Interviewer: The target is a UPF0158 family protein from unclassified Psychrosphaera, and the binder is a nanobody. Residues are numbered sequentially along each chain.
Target: MIIDLDEIINAVEFVSASHVFDNEAYINRKSGDIIYIGDLIDEPAPSDLNEAGKYLQIPTKRALDLGKRLALDFTALNMPDKSGYILSVFSRSGAYERFKTLLDNRGQTENWYAYENNKIKVAVIDWCKANSINYT
Starting nanobody, the first parent: QVQLQESGGGLVQPGGSLRLSCAASGSTISLYQTGWYRQDPGKGRELVALIFSGGLTMYAGSVKGRFTISRDNAKNTVYLEMSSLKPEDTAVYYCNAISQEDPDDQVSFWGQGTQVTVSS

Here is the predicted structure of the unmutated complex.
């Protein structure tokens, strides 16, 4: 069973959405199909979802450590004069919006988009290896 | 801070088509989860369609097969292509952008809305 890596990355994006949607996703280990569950998904959850060993739950970006650490690392690499400031960005709510404002003011938004996408890809590949998931 | 401006609403006959546009400024729209919501008078906003930062799309059951959400990153714009319109689709349509990186710390932005009226 071999799964398109981009499909897994899309599933990570889906499960990382707002808690309001109650989004979950699973890989059927036998078929390689990705099962989406949430308020916008018309299909009911499979009746065998809790069957041991059959499904692998898709992790969130948070579970893959793709949050604050990435923003801190990116800032240290690309805007080192803002390394102190970035700590204040994450000191209260609305942190990612303030980070996006910083990116825009420094012309770094496209660099951040490329950086984040690459780090997501690497994390998903590592997760696949750790869970014996073959991908293309 | 992202700012959203909807356009493309109007009066259309049942079975007709419209394309709504949500032009973003002040930030890059592809960094957000973006969606279209609609609202009847006296009711809350109902989700219509979503497009995630990575490009995955999702739709409410009532519009599946009739509406298509898309994003043009070069124009910093999200679209809702509506076809086979029904009187039930009459509403104010709002564009929404959400910073979704932390589900416990989300910031949401709304446009001003554009009216869609489906009537003979």
């Amino acid at each position: 069973m071999i799964i398109d890596l981009d499909e897994i990355i899309n599933a990570v994006e889906f499960v990382s959405a707002s808690h309001v949607f109650d989004n979950e996703a699973y890989i059927n280990r036998k078929s390689g199909d990705i099962i989406y569950i949430g308020d916008l998904i018309d299909e009911p959850a499979p009746s065998d979802l809790n069957e041991a060993g059959k499904y692998l739950q898709i992790p969130t970006k948070r579970a893959l450590d793709l949050g604050k650490r990435l923003a801190l690392d990116f800032t240290a690499l690309n805007m080192p004069d803002k390394s102190g400031y970035i700590l204040s960005v994450f000191s209260r709510s609305g942190a990612y919006e303030r980070f996006k404002t910083l990116l825009d003011n420094r012309g770094q938004t496209e660099n951040w988009y490329a950086y984040e996408n690459n780090k997501i890809k690497v994390a998903v590949i590592d997760w696949c290896k750790a869970n014996s998931i073959n991908y293309t | 801070q992202v700012q959203l401006q909807e356009s493309g609403g109007g009066l259309v006959q049942p079975g007709g088509s419209l394309r709504l546009s949500c032009a973003a400024s002040g930030s890059t729209i592809s960094l957000y989860q973006t969606g279209w919501y609609r609202q009847d008078p006296g009711k809350g906003r109902e989700l219509v369609a979503l497009i995630f930062s990575g490009g995955l799309t999702m739709y409410a059951g009532s519009v599946k097969g009739r509406f298509t959400i898309s994003r043009d990153n070069a124009k910093n714009t999200v679209y809702l292509e509506m076809s086979s319109l029904k009187p039930e689709d009459t509403a104010v349509y709002y564009c929404n952008a959400i910073s979704q990186e932390d589900p416990d710390d989300q910031v949401s932005f709304w446009g001003q809305g554009t009216q869609v009226t489906v009537s003979s």
Nothing here is measured: the structures are computed, and each effect on binding is a call based on how a structure prediction model scores the modelled interface.

Interviewer: True or false: the mutant with Glu101Asp and Val107Thr is predicted to bind the target less tightly than the parent does.

Designer: Both positions are in CDR3. In the parent, Glu101 packs against the target's Tyr96 and forms a salt bridge with its Lys100, while Val107 rests on the target's Glu97. The answer is true: predicted binding is weaker, so the parent stays. The model settles on no trustworthy pose, so the new contacts are unknown. Aspartate keeps the charge but is shorter, and may reach Lys100 poorly. Threonine's share can't be separated out.

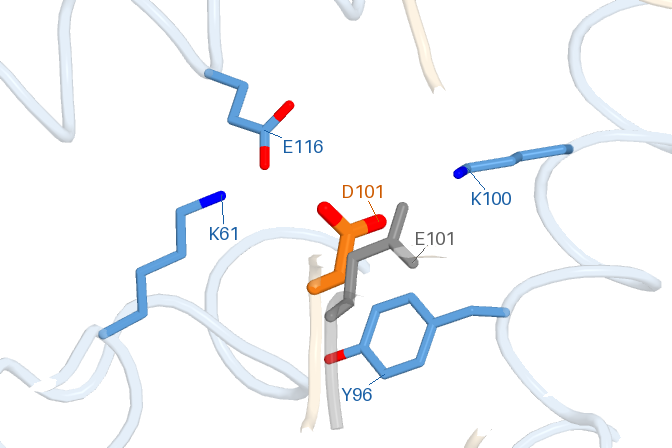
Glu101Asp beside the target's Lys61, Tyr96, Lys100 and Glu116, with the old side chain gray, the new one orange and the target's residues blue. These views use one predicted model apiece and draw its polar contacts as dashes; the text follows the consensus of the predictions, so the two can differ.

Interviewer: Does Asp105Arg leave the predicted affinity intact?

Designer: Asp105, also in CDR3, packs on the target's Ser93, and its side chain hydrogen-bonds to the backbone of Gly94 and Ala95. No, the predicted affinity drops sharply, and the parent is kept. Again there is no reliable pose to read. Arginine is much longer and reverses the charge, so it probably can't take over aspartate's role.

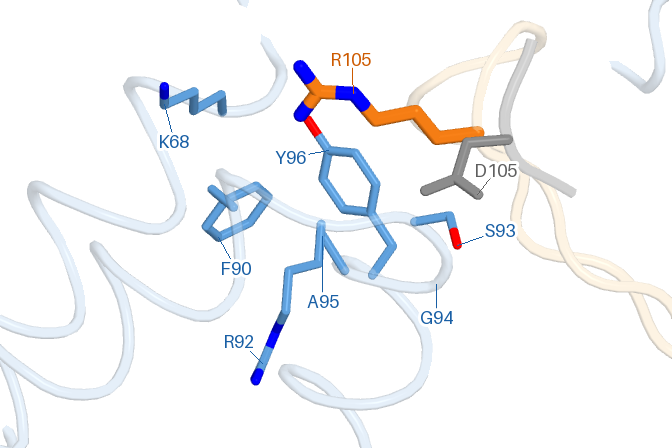
Asp105Arg beside the target's Lys68, Phe90, Arg92, Ser93, Gly94, Ala95 and Tyr96.

Interviewer: Can you tell me how predicted binding shifts, if at all, with Gly26Tyr and Asp102Pro together?

Designer: Gly26, in CDR1, only grazes the target's Asp104. Asp102, in CDR3, does more: it forms a salt bridge with the target's Arg62 and packs on Tyr96. Predicted binding shifts steeply downward, so neither replacement is kept. The pose is too uncertain to show new contacts. Proline has no charge to pair with Arg62, a likely part of the loss, but the tyrosine at 26 may contribute too.

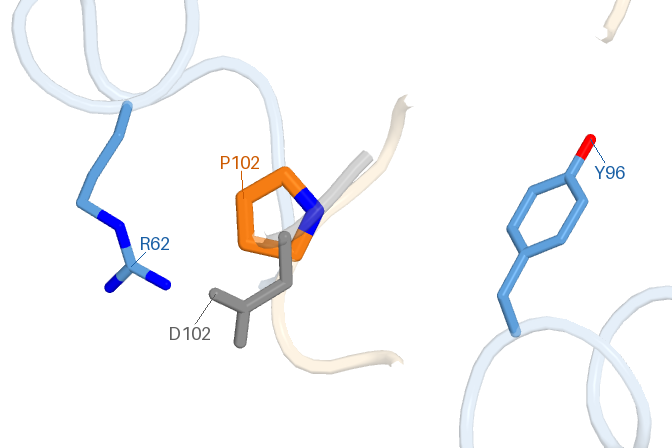
Asp102Pro beside the target's Arg62 and Tyr96.

Interviewer: In what direction, if any, does Gln106Val move predicted binding?

Designer: Gln106 is in CDR3, where it packs on the target's Ser18 and hydrogen-bonds to it. The predicted direction is upward, and Gln106Val is carried forward in the new parent. Val106 still packs on Ser18 but gives up the hydrogen bond. Nearby, the backbone of the binder's Pro103 gains one to the target's His19. Perhaps a compact, nonpolar side chain suits this spot because it has no polar group to satisfy.

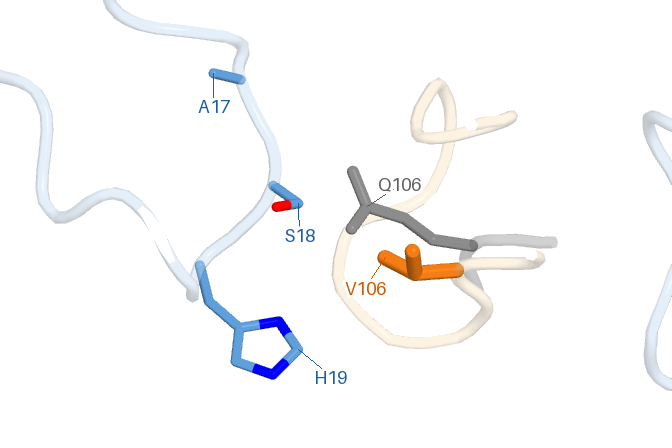
Gln106Val beside the target's Ala17, Ser18 and His19.

Interviewer: In terms of predicted binding, is the Pro103Tyr mutant an improvement or a regression on that parent?

Designer: Pro103, in CDR3, packs on the target's Arg62, and its backbone hydrogen-bonds to His19. The mutant is a regression, and a large one by prediction, so the parent stands. The model gives no dependable pose. Tyrosine is far bulkier than proline, and the space here may be too tight for it.

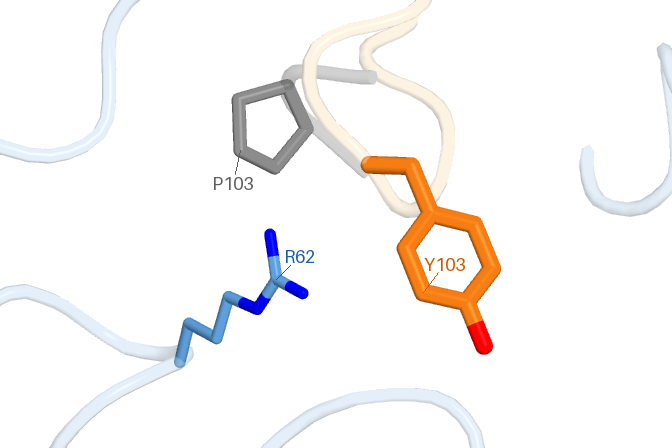
Pro103Tyr, laid onto the parent's pose, beside the target's Arg62.

Interviewer: True or false: Ser30Asn is predicted to bind less tightly than the parent.

Designer: Ser30 is in CDR1 and makes only slight contact with the target's Tyr113. False; predicted binding is roughly equal, and the parent is unchanged. The larger Asn30 does pack against Tyr113, but Val106 loses its packing on Ser18, so the gain may simply be offset.

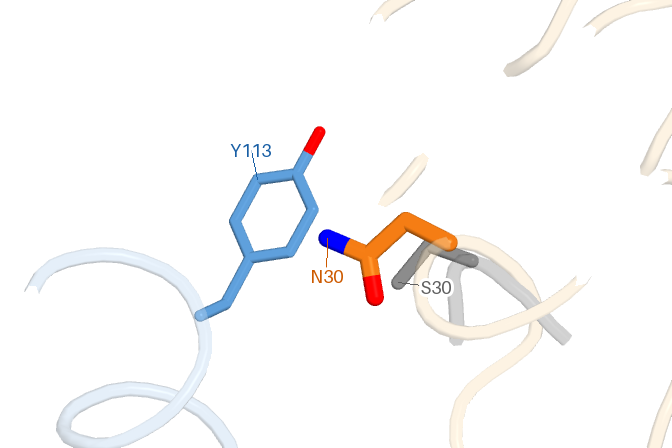
Ser30Asn beside the target's Tyr113.

Interviewer: Does pairing Gly26Arg with Ser30Gly leave the predicted affinity intact?

Designer: Both are CDR1 positions with little to do in the parent: Gly26 brushes the target's Asp104, and Ser30 its Tyr113. No, the predicted affinity increases, and both replacements join the parent. Arg26 now packs on Asp104 and hydrogen-bonds to Thr101, while the backbone of Gly30 hydrogen-bonds to Tyr113. Arginine's positive charge plausibly suits the acidic Asp104. Still, the two changes arrive together, so neither can claim the gain alone.

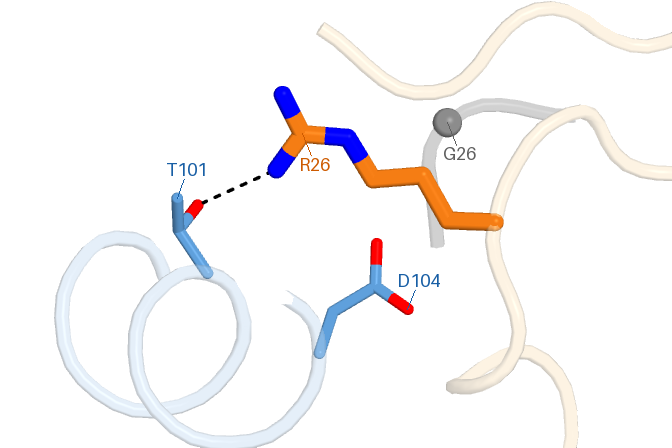
Gly26Arg beside the target's Thr101 and Asp104.

Interviewer: How does predicted binding shift, if at all, with Gln100Glu?

Designer: Gln100, in CDR3, packs on the target's Ala17 and Ser18, and its side chain hydrogen-bonds to the backbone of Ser18. Predicted binding doesn't shift appreciably, so the parent remains. Glu100 keeps only the packing on Ala17. The two side chains are nearly the same size, and the lost Ser18 contacts seem to matter little.

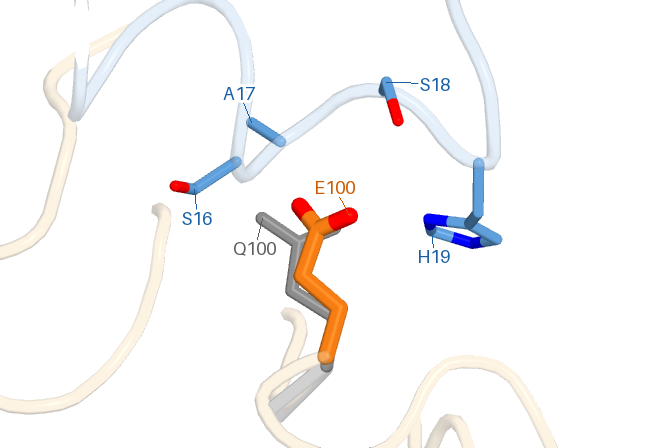
Gln100Glu beside the target's Ser16, Ala17, Ser18 and His19.

Interviewer: In what direction, if any, does Gln33Ala move predicted binding?

Designer: Gln33, in CDR1, has only marginal contact with the target's Ala17, Ser18 and Phe21. The predicted direction is upward, and Gln33Ala is carried forward. Ala33 itself has no lasting contact with the target. Elsewhere, the binder's Ser53, through its backbone, and Arg71 gain hydrogen bonds to Tyr113, while Gly30 loses its own. These mixed changes don't clearly explain the gain; removing a polar side chain that has no firm partner may help.

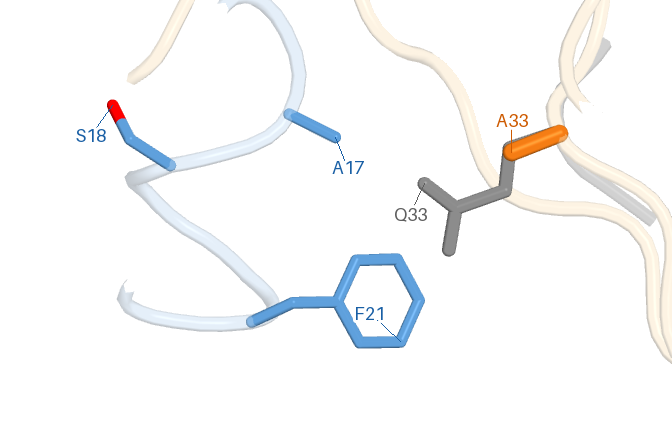
Gln33Ala beside the target's Ala17, Ser18 and Phe21.

Interviewer: Asp105Arg comes up again, now on the new parent. Is it an improvement or a regression in predicted binding?

Designer: In this parent, the side chain of Asp105 hydrogen-bonds to the backbone of the target's Gly94. The mutant is a regression, again a large one by prediction, so the parent stays. This time there is a pose to read: Arg105 merely skims Ser93 and Gly94, and the binder's Asp102 loses its salt bridge with Arg62. As before, arginine's length and opposite charge are the likely problem.

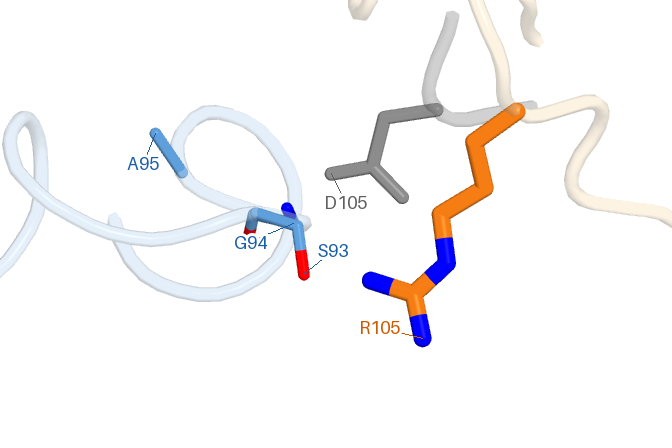
Asp105Arg on the later parent, beside the target's Ser93, Gly94 and Ala95.

Interviewer: True or false: the mutant with Asp105Phe and Phe109Leu is predicted to bind less tightly than the parent.

Designer: Asp105 has that hydrogen bond to Gly94's backbone; Phe109, at the end of CDR3, scarcely meets the target's Glu97. True, and the predicted loss is large; the parent is kept. Phe105 packs on Gly94 and Glu97 but can't replace the hydrogen bond, since its side chain is nonpolar. Leu109 has no stable contact. The pairing leaves the blame formally shared.

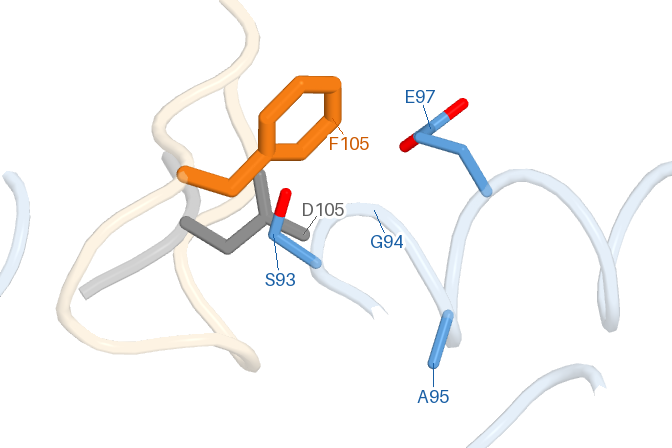
Asp105Phe beside the target's Ser93, Gly94, Ala95 and Glu97.

Interviewer: Does Gly54Met leave the predicted affinity intact?

Designer: Gly54 is in CDR2, and its backbone hydrogen-bonds to the target's Glu13. Yes, the predicted affinity is essentially intact, and the parent doesn't change. Met54 keeps that backbone bond and adds packing on Glu13 and Ile120. The extra surface seems to bring no net benefit.

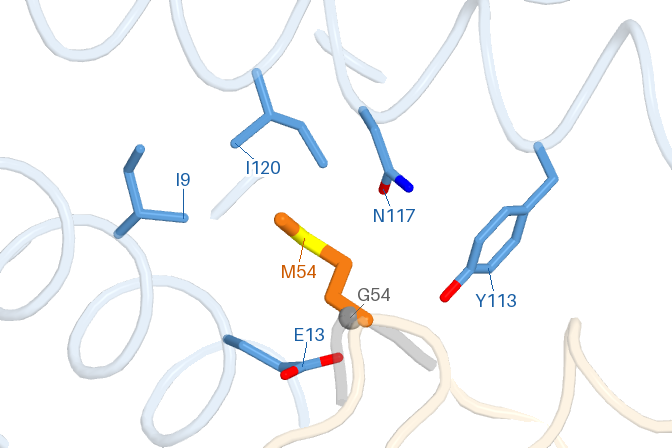
Gly54Met beside the target's Ile9, Glu13, Tyr113, Asn117 and Ile120.

Interviewer: How does predicted binding shift, if at all, with Phe109Ile alone?

Designer: Phe109 has just that faint contact with the target's Glu97. Predicted binding stays about where it is, and so does the parent. Ile109 has no consistent contact with the target, and with so little there to begin with, there is probably little to lose.

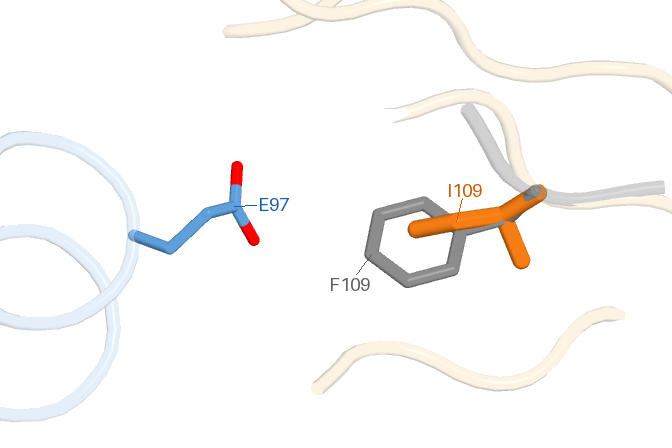
Phe109Ile beside the target's Glu97.

Interviewer: In what direction, if any, does Phe52Leu move predicted binding?

Designer: Phe52, in CDR2, packs on the target's Glu13, Phe14 and Ala17. No clear direction: the prediction is about level, and the parent holds. The smaller Leu52 keeps only the packing on Glu13. Other contacts rearrange, including a new backbone hydrogen bond from Gly30 to Tyr113, which may make up for the loss.

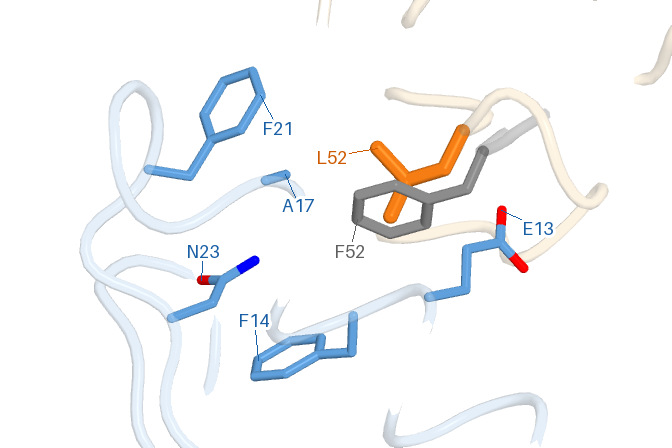
Phe52Leu beside the target's Glu13, Phe14, Ala17, Phe21 and Asn23.

Interviewer: Is Pro103Leu an improvement or a regression in predicted binding?

Designer: Pro103 now packs on both His19 and Arg62 of the target. The mutant is a regression, with a large predicted loss, so the parent remains. Leu103 still packs on Arg62 but no longer on His19. Like tyrosine, leucine is bulkier than proline, which again hints at limited room.

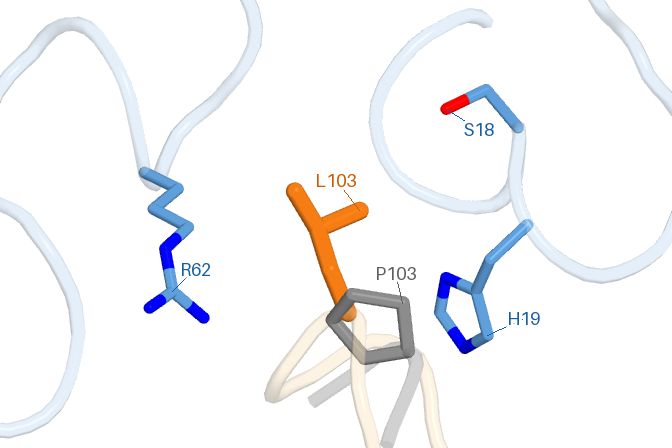
Pro103Leu beside the target's Ser18, His19 and Arg62.

Interviewer: True or false: the mutant with Tyr32Met and Tyr59Gly is predicted to bind less tightly than the parent.

Designer: Tyr32, in CDR1, hydrogen-bonds to the target's Glu97 and packs on Glu97 and Lys100. Tyr59, in CDR2, hardly meets Leu40. True, by a wide predicted margin, and the parent is retained. Met32 has only glancing contact with Glu97 and Lys100, and Gly59 has none that lasts. Methionine lacks tyrosine's hydroxyl, which fits the lost hydrogen bond, but the part played by Tyr59Gly is unresolved.

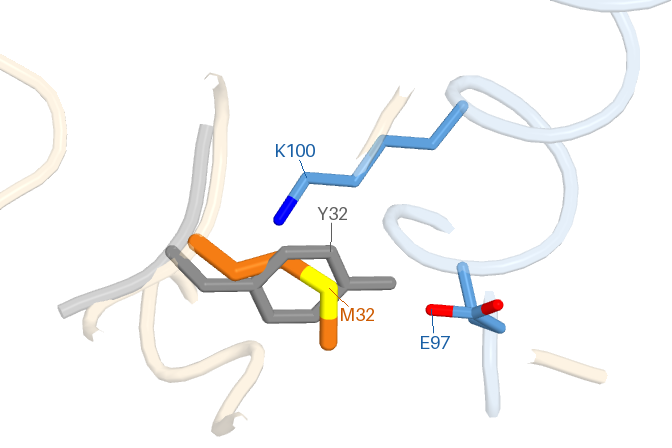
Tyr32Met beside the target's Glu97 and Lys100.

Interviewer: So which design is best overall?

Designer: The parent that emerges from Gln33Ala. It carries Gly26Arg, Ser30Gly, Gln33Ala and Gln106Val, and its predicted binding is far stronger than the starting nanobody's.
Best design: QVQLQESGGGLVQPGGSLRLSCAASRSTIGLYATGWYRQDPGKGRELVALIFSGGLTMYAGSVKGRFTISRDNAKNTVYLEMSSLKPEDTAVYYCNAISQEDPDDVVSFWGQGTQVTVSS

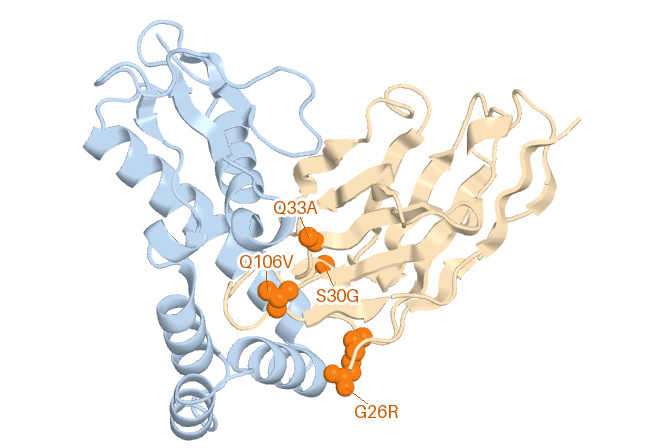
The whole final complex, with the target pale blue, the binder pale orange and the side chains that differ from the start shown as orange spheres.

Interviewer: What does this target want from a binder?

Designer: The predictions favor a CDR3 that keeps its acidic residues. Asp105 is the clearest case: arginine fails on two parents, and phenylalanine fails alongside a second change. Asp102 pairs with Arg62 and Glu101 with Lys100, so negative charge suits both, though each was tested only in a pair. Position 103 favors compact proline over tyrosine or leucine, and position 106 favors small, nonpolar valine over glutamine.

In CDR1, Tyr32 looks worth keeping for its polar and aromatic contacts with Glu97 and Lys100, again with the doubt of a paired test. Arginine at 26 faces the acidic Asp104 and is favored together with glycine at 30. Alanine is favored over glutamine at 33.

Other positions look more forgiving: Gln100Glu, Phe52Leu, Gly54Met and Phe109Ile all leave the prediction about level. What to avoid is reversing the charge at 105, adding bulk at 103, or assuming that more contact means tighter binding: Asn30 and Met54 both gain packing without any predicted benefit.